The target is a DUF2087 domain-containing protein from Actinomycetota, and the sequence used here may represent just one domain of it. The binding site is made up mostly of helices and their neighboring loops. The binder is a nanobody (VHH), numbered sequentially along its chain rather than by an antibody scheme. Every structure and binding outcome described here was computed, not measured.

Target sequence: MSTKDLQVSDVLGRFLVNGRLVSMPAKHARRRIVLDHIAGSFEPGVRYPEAQVNEILRAFHDDYAALRRYLIDGEFLSREDGVYWRSGGTVV

Starting nanobody: QVQLQESGGGLVQAGGSLRLSCAASGSTGSIINMGWYRQAPGKQREFVAISINGRTVYAGSVKGRFTISRDNAKNTVYLQMNSLEPEDTAVYYCNVRSLFVYYWGQGTQVTVSA

Backbone model:
Amino acid sequence: MSTKDLQVSDVLGRFLVNGRLVSMPAKHARRRIVLDHIAGSFEPGVRYPEAQVNEILRAFHDDYAALRRYLIDGEFLSREDGVYWRSGGTVV
Amino acid sequence: QVQLQESGGGLVQAGGSLRLSCAASGSTGSIINMGWYRQAPGKQREFVAISINGRTVYAGSVKGRFTISRDNAKNTVYLQMNSLEPEDTAVYYCNVRSLFVYYWGQGTQVTVSA
Repeated sequence: MSTKDLQVSDVLGRFLVNGRLVSMPAKHARRRIVLDHIAGSFEPGVRYPEAQVNEILRAFHDDYAALRRYLIDGEFLSREDGVYWRSGGTVV
Repeated sequence: QVQLQESGGGLVQAGGSLRLSCAASGSTGSIINMGWYRQAPGKQREFVAISINGRTVYAGSVKGRFTISRDNAKNTVYLQMNSLEPEDTAVYYCNVRSLFVYYWGQGTQVTVSA
């Protein structure tokens, strides 16, 4: 496990409880780690209608519309005509 | 590494049922979510169902007919498929995510005849 992986684990442990987001990090770098983690629930090459995006994001927080906006603004997801796809974040 | 073993596919008449299984083995201690995707010939791979953070999410086309379940002790995810329709014909892929790595099964064919 790399130093970056340990940092990711530390941030996620602070901001998620039982996989759910309890607070959004104020610092940009930490926030990107959280958003990258959430974006990992979306498979590259798959198209998701907005309703599916909302239900997946609800697994992380009840304010899924806020999460969706963060993911779009952070360029983890892209959208066109109500259809979303994974366009950023870590892929391994 | 994680190895996935999918089973349960096959040929079934419309209206019938199948149960898919996907067992994960190897370094399974950090599995976060497990799910199912499918791909029909000439189409993009599409989301079917996911079990994540104690919740289940389904594609609209399968909601009410398919049920995902997970046995964490066996590191196995299931997809119970009821009221099957010809449009459900596809290769079904198990997907497993750990914190840093994504794993895919080899796929299992499901064919629904009229």

In the starting model, the nanobody's CDR2 lay against target Gly19 and the helix running from Glu55 to Phe60. CDR3 reached target Asp5, Val8, His37, Gly40 and Val92, while framework residues covered Glu43, Val46, Tyr48 and Gln52. Each step mutated the parent sequence, meaning the best design so far, and was compared with it.

The first step, Y58K/F100S, greatly reduced predicted binding. In CDR2, lysine only grazed target Gln52, as tyrosine had. In CDR3, Phe100 had rested against target Asp5 and Val8, whereas the small, polar serine merely brushed Val92. Losing that ring is the likelier cause, although the two mutations were not separated.

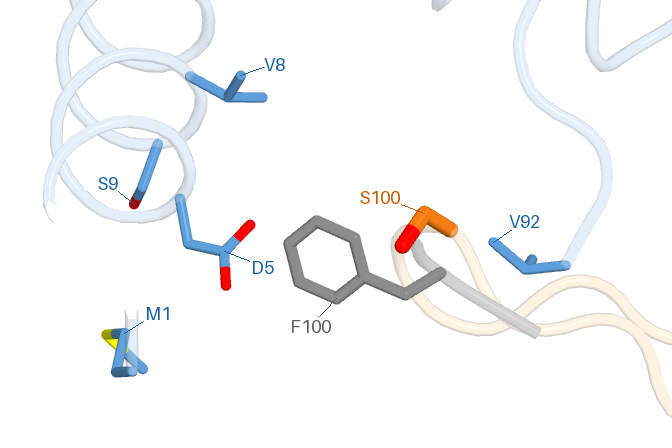
F100S near target Asp5, Val8 and Val92, with the old side chain in gray, the new one in orange and target residues in blue. Throughout, dashed lines are the polar contacts of just the one model drawn; the text goes by what most predictions agree on, which may be fewer bonds.

With I32S/I50R/V57P, the nanobody was expected to be a much weaker binder. Ile32 and Ile50 had lightly touched target His37 and Ser41, respectively, and Val57 had sat against Glu55 and Ile56. The variant could not be placed reliably on the target. A bulky charge at 50 or a backbone-constraining proline at 57 might be responsible.

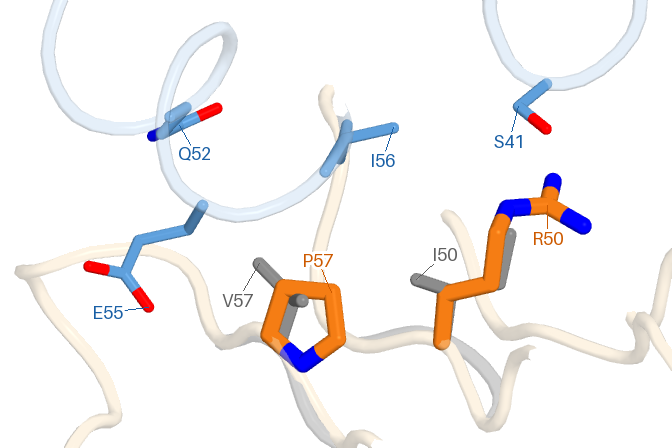
V57P and I50R with target Ser41, Gln52, Glu55 and Ile56.

Next came N33Q in CDR1, and predicted binding improved. Asn33 had hardly reached target Ser41, but glutamine both packed against it and formed a hydrogen bond. The nanobody's Arg97 gained a hydrogen bond to the same serine. Glutamine carries the same amide on a chain one carbon longer, which probably supplied the missing reach. This variant became the parent sequence.

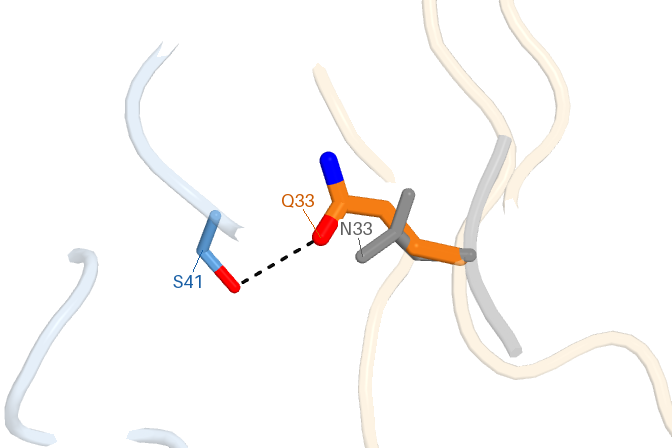
N33Q beside target Ser41.

L99W in CDR3 reduced predicted binding sharply. Leu99 had made glancing contact with target Ser9, Leu12 and His37. Tryptophan settled against Leu12, but the neighboring Phe100 lost its packing on target Asp5. The large indole may have gained its own contact by displacing the loop.

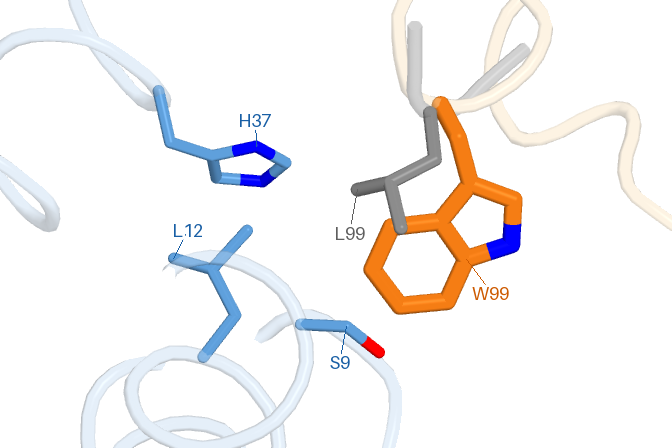
L99W with target Ser9, Leu12 and His37.

Q33Y/V57H was expected to give a far weaker binder. It replaced the glutamine bonded to target Ser41 and the valine lying on Glu55 and Ile56, and no dependable binding position emerged. Either ring may have been too bulky for its place.

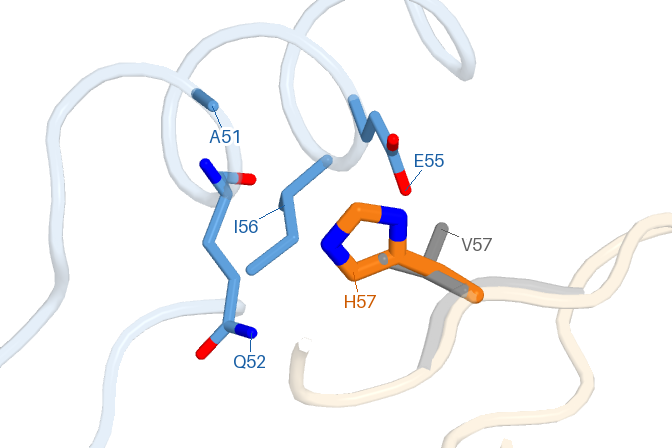
V57H, with the variant laid onto the earlier design's pose, near target Gln52, Glu55 and Ile56.

After G29S/S30G, predicted binding was essentially unchanged. Neither CDR1 position touched the target consistently, before or after. The nanobody's Leu99 gained packing on target Leu12 without evident benefit, and the parent sequence stayed as it was.

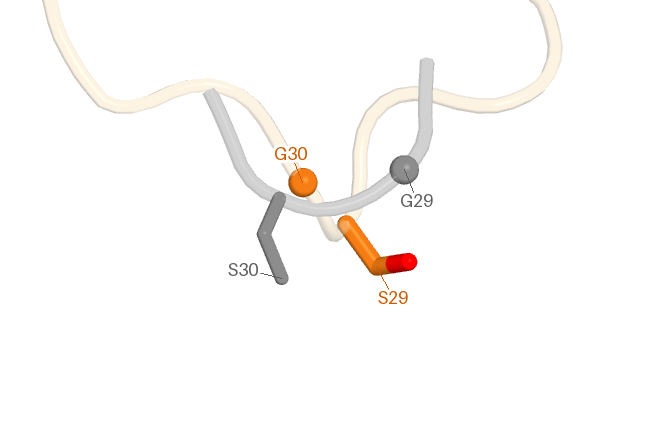
G29S and S30G, with no target residue close enough to be drawn.

For Q33N/I50F/R97K, predicted binding fell steeply. In the parent sequence, Gln33 bonded to target Ser41, Ile50 leaned on Ile56, and Arg97 hydrogen-bonded to His37 and Ser41 while packing on Gly40. Lysine keeps arginine's charge but lacks its broad fan of hydrogen-bond donors. That may have mattered, but the variant had no trustworthy modelled complex to show which mutation was at fault.

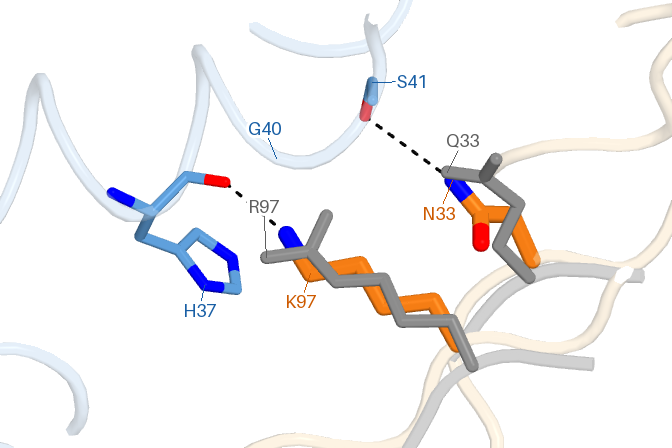
R97K and Q33N with target His37, Gly40 and Ser41.

I50Q/R55P/Y102S also produced what was expected to be a much weaker binder. Position 50 traded packing on target Ile56 for a hydrogen bond to the Ser41 backbone. Proline at 55 removed a positive charge near target Arg20 and kept contact with Ala59, but not Arg58. Serine at 102 lost tyrosine's packing on Gly40 and Val92 and its hydrogen bond to the Gly40 backbone. The nanobody's Asn53 and Arg97 lost hydrogen bonds too, suggesting a disturbance too widespread for the one new bond to offset.

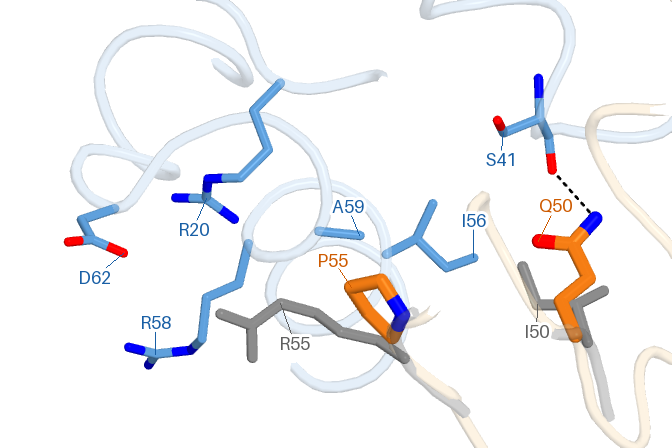
R55P and I50Q with target Arg20, Ser41, Ile56, Arg58 and Ala59.

F100I on its own reduced predicted binding. Isoleucine still lay against target Asp5 but no longer packed on Val8, and extra packing by the nanobody's Ile52, Arg97 and Leu99 did not compensate. Hydrophobicity alone seemed insufficient here, perhaps because a flat ring is better shaped to span both helix residues.

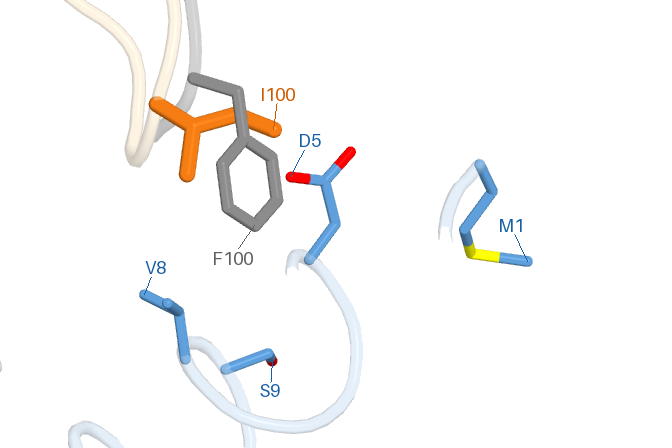
F100I with target Asp5 and Val8.

The L99V/Y102N variant was expected to be a stronger binder. Valine packed on target Leu12, which leucine had only skimmed. Asparagine gave up tyrosine's hold on Gly40 and only brushed Glu43 and Val92. Elsewhere, the nanobody's Tyr37 gained a hydrogen bond to target Tyr48, its Ile52 packed on Ala59, and its Arg55 moved clear of the like-charged Arg20. Smaller CDR3 side chains may have let the whole binder seat better, though neither mutation can be credited alone. Both entered the parent sequence.

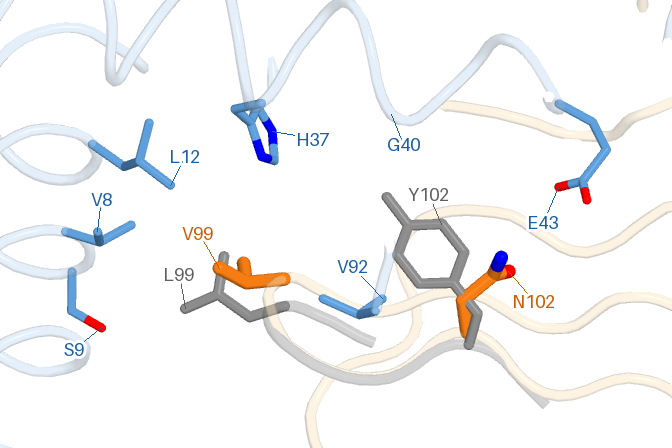
Y102N and L99V with target Leu12, Gly40, Glu43 and Val92.

Predicted binding was reduced by I32W/V101G. Isoleucine had packed only on target His37, while tryptophan also covered Gly40, Ser41 and Phe60. However, the nanobody's Arg97 lost its hydrogen bonds to His37 and Ser41. Glycine at 101 dropped a faint contact with Val92 and may have made CDR3 more flexible.

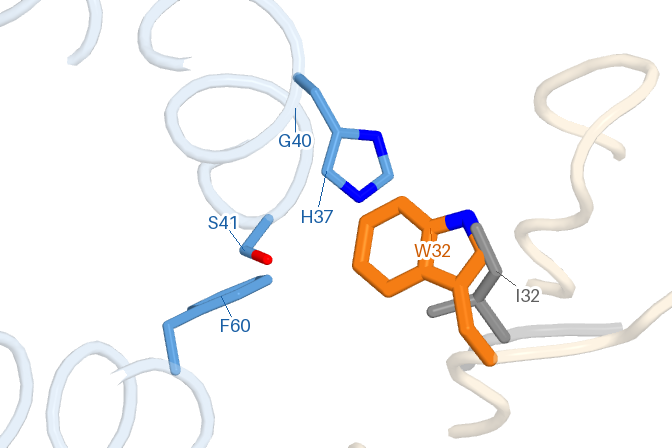
I32W with target His37, Gly40, Ser41 and Phe60.

F100T gave an expected weaker binder. Threonine left target Asp5 and Val8 and scarcely touched Val92, much as serine had, and the nanobody's Arg55 again approached target Arg20. As a lone mutation, it gave direct support for the value of Phe100.

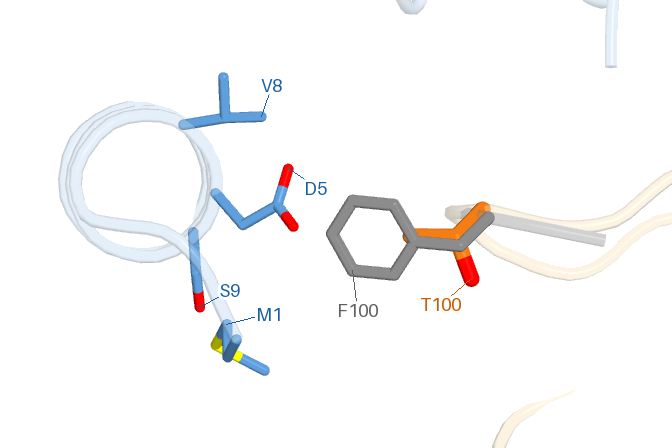
F100T with target Asp5 and Val8.

V99I left predicted binding about level. Isoleucine touched target Leu12 and His37 only lightly, where valine had packed on Leu12. The position apparently tolerated either modest aliphatic side chain, and valine was retained.

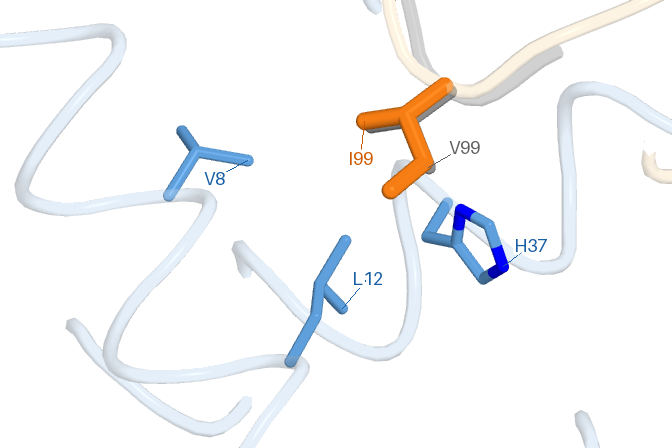
V99I with target Val8, Leu12 and His37.

G29S/S30G/I32W likewise made no real difference to predicted binding. Positions 29 and 30 stayed off the target, and Trp32 again spread over His37, Gly40, Ser41 and Phe60. The nanobody's Arg97 lost its bonds to His37 and Ser41 but formed a salt bridge with Glu43, while its Arg55 neared target Arg20. Gains and losses may have cancelled, and the mutations were not kept.

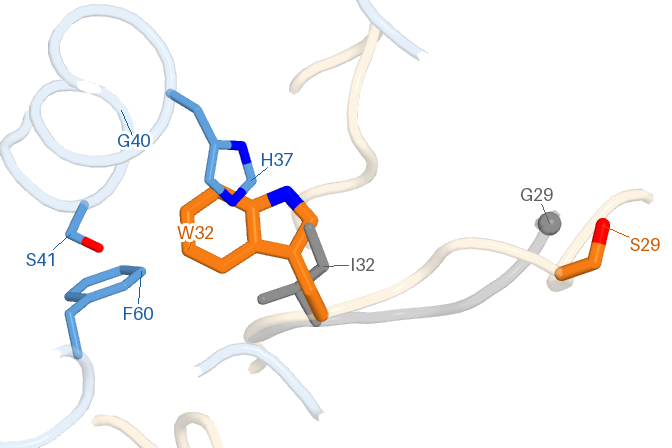
I32W and G29S with target His37, Gly40, Ser41 and Phe60.

With G29S/I32W/T56P, predicted binding was improved. Trp32 extended isoleucine's contact with target His37 to Gly40 and Phe60, while positions 29 and 56 made no lasting contact before or after. CDR2 rearranged: Arg55 hydrogen-bonded to the backbone of target Asn18 and packed on Arg20 despite their like charges. Meanwhile, Asn53 lost its bonds to the Gly19 and Ala59 backbones, and Ile50 left Ile56. Proline may have favored this loop shape, but it was never tested alone, and tryptophan had brought no gain in its other combinations. All three mutations joined the parent sequence.

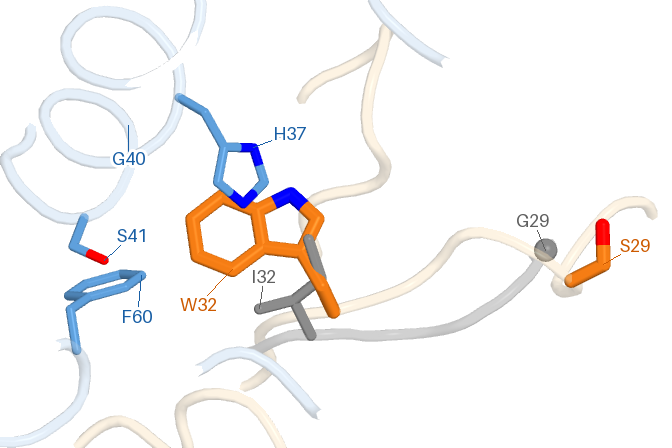
I32W and G29S shown against target His37, Gly40, Ser41 and Phe60.

Q33N/N102H was expected to bind far more weakly. Asn33 kept a hydrogen bond to target Ser41 but lost glutamine's packing. Histidine only skimmed Glu43 and Val92, whereas Asn102 had by now settled against Val92. The nanobody's Trp32 also lost Gly40, and its Phe100 lost Val8. The result fitted the earlier preference for Gln33, though histidine may share the blame.

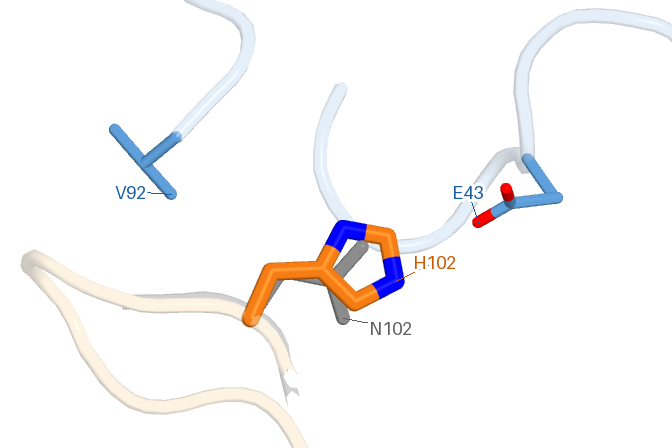
N102H with target Glu43 and Val92.

A weaker binder was expected from W32Y/F100L. Tyrosine kept target His37 but lost Gly40 and Phe60, and leucine kept Asp5 but lost Val8. Each replacement covered less of the target than the residue it replaced, which plausibly explains the decline.

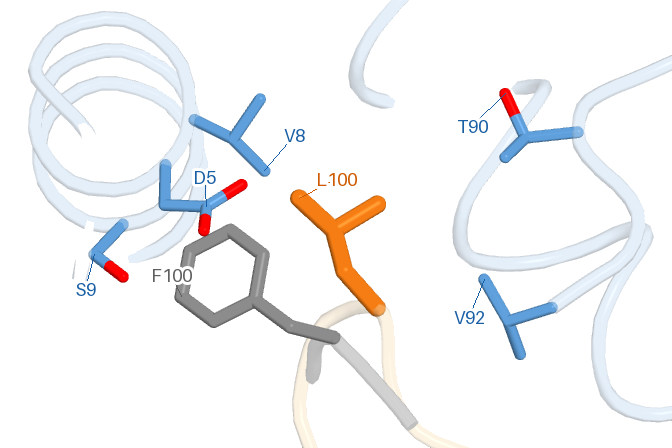
F100L with target Asp5, Val8 and Val92.

I50V/N53L/F100Y reduced predicted binding. Valine lost isoleucine's slight touch on target Ser41, and leucine only grazed Asn18 and Gly19, where asparagine had packed on Gly19. Tyr100 lay against Met1 and Asp5 instead of Asp5 and Val8, perhaps shifted by its hydroxyl. New contacts elsewhere, including a hydrogen bond from the nanobody's Asn102 to target Glu43, did not make up the difference.

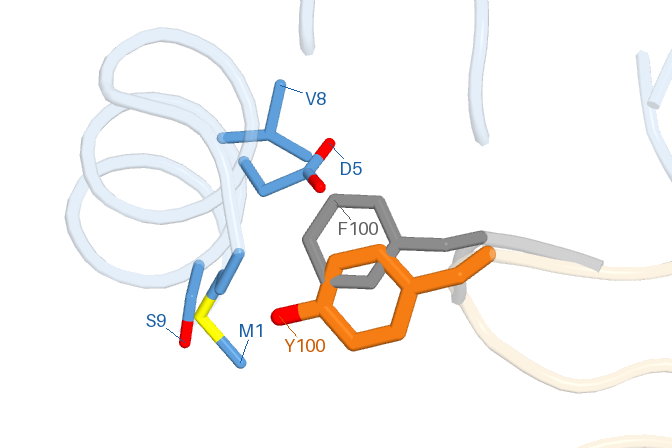
F100Y with target Met1, Asp5 and Val8.

The best design overall therefore carried G29S/I32W/N33Q/T56P/L99V/Y102N. Its interface was modelled with confidence, and it was expected to be a much stronger binder than the starting nanobody.

Final nanobody: QVQLQESGGGLVQAGGSLRLSCAASGSTSSIWQMGWYRQAPGKQREFVAISINGRPVYAGSVKGRFTISRDNAKNTVYLQMNSLEPEDTAVYYCNVRSVFVNYWGQGTQVTVSA

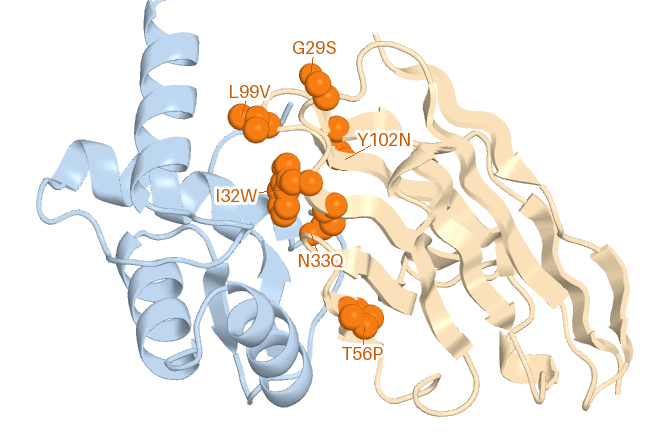
The whole final complex, with the target in pale blue, the nanobody in pale orange and side chains that differ from the start as orange spheres.

For this target, the predictions favored phenylalanine at binder position 100, spanning target Asp5 and Val8, and glutamine at 33, long enough to both bond to and pack on Ser41. They favored a modest aliphatic side chain at 99 near Leu12. Tryptophan at 32, across His37, Gly40 and Phe60, helped only in combination with Ser29 and Pro56, and Asn102 was favored as a pair with Val99. The rest of the modelled interface relied on hydrophobic Ile52 and Val57 against the target's Glu55 to Phe60 helix, Arg55 bonded to the Asn18 backbone, Arg97 bonded to the Gly40 backbone, and framework Tyr37, Phe47 and Trp104 over Glu43, Val46, Tyr48 and Gln52. The predictions argued most clearly against tryptophan at 99 and against replacing Phe100. Mutations at 50, 57 and 97 also call for caution, although they fared poorly only in combinations, and any added contact should be weighed against those it displaces.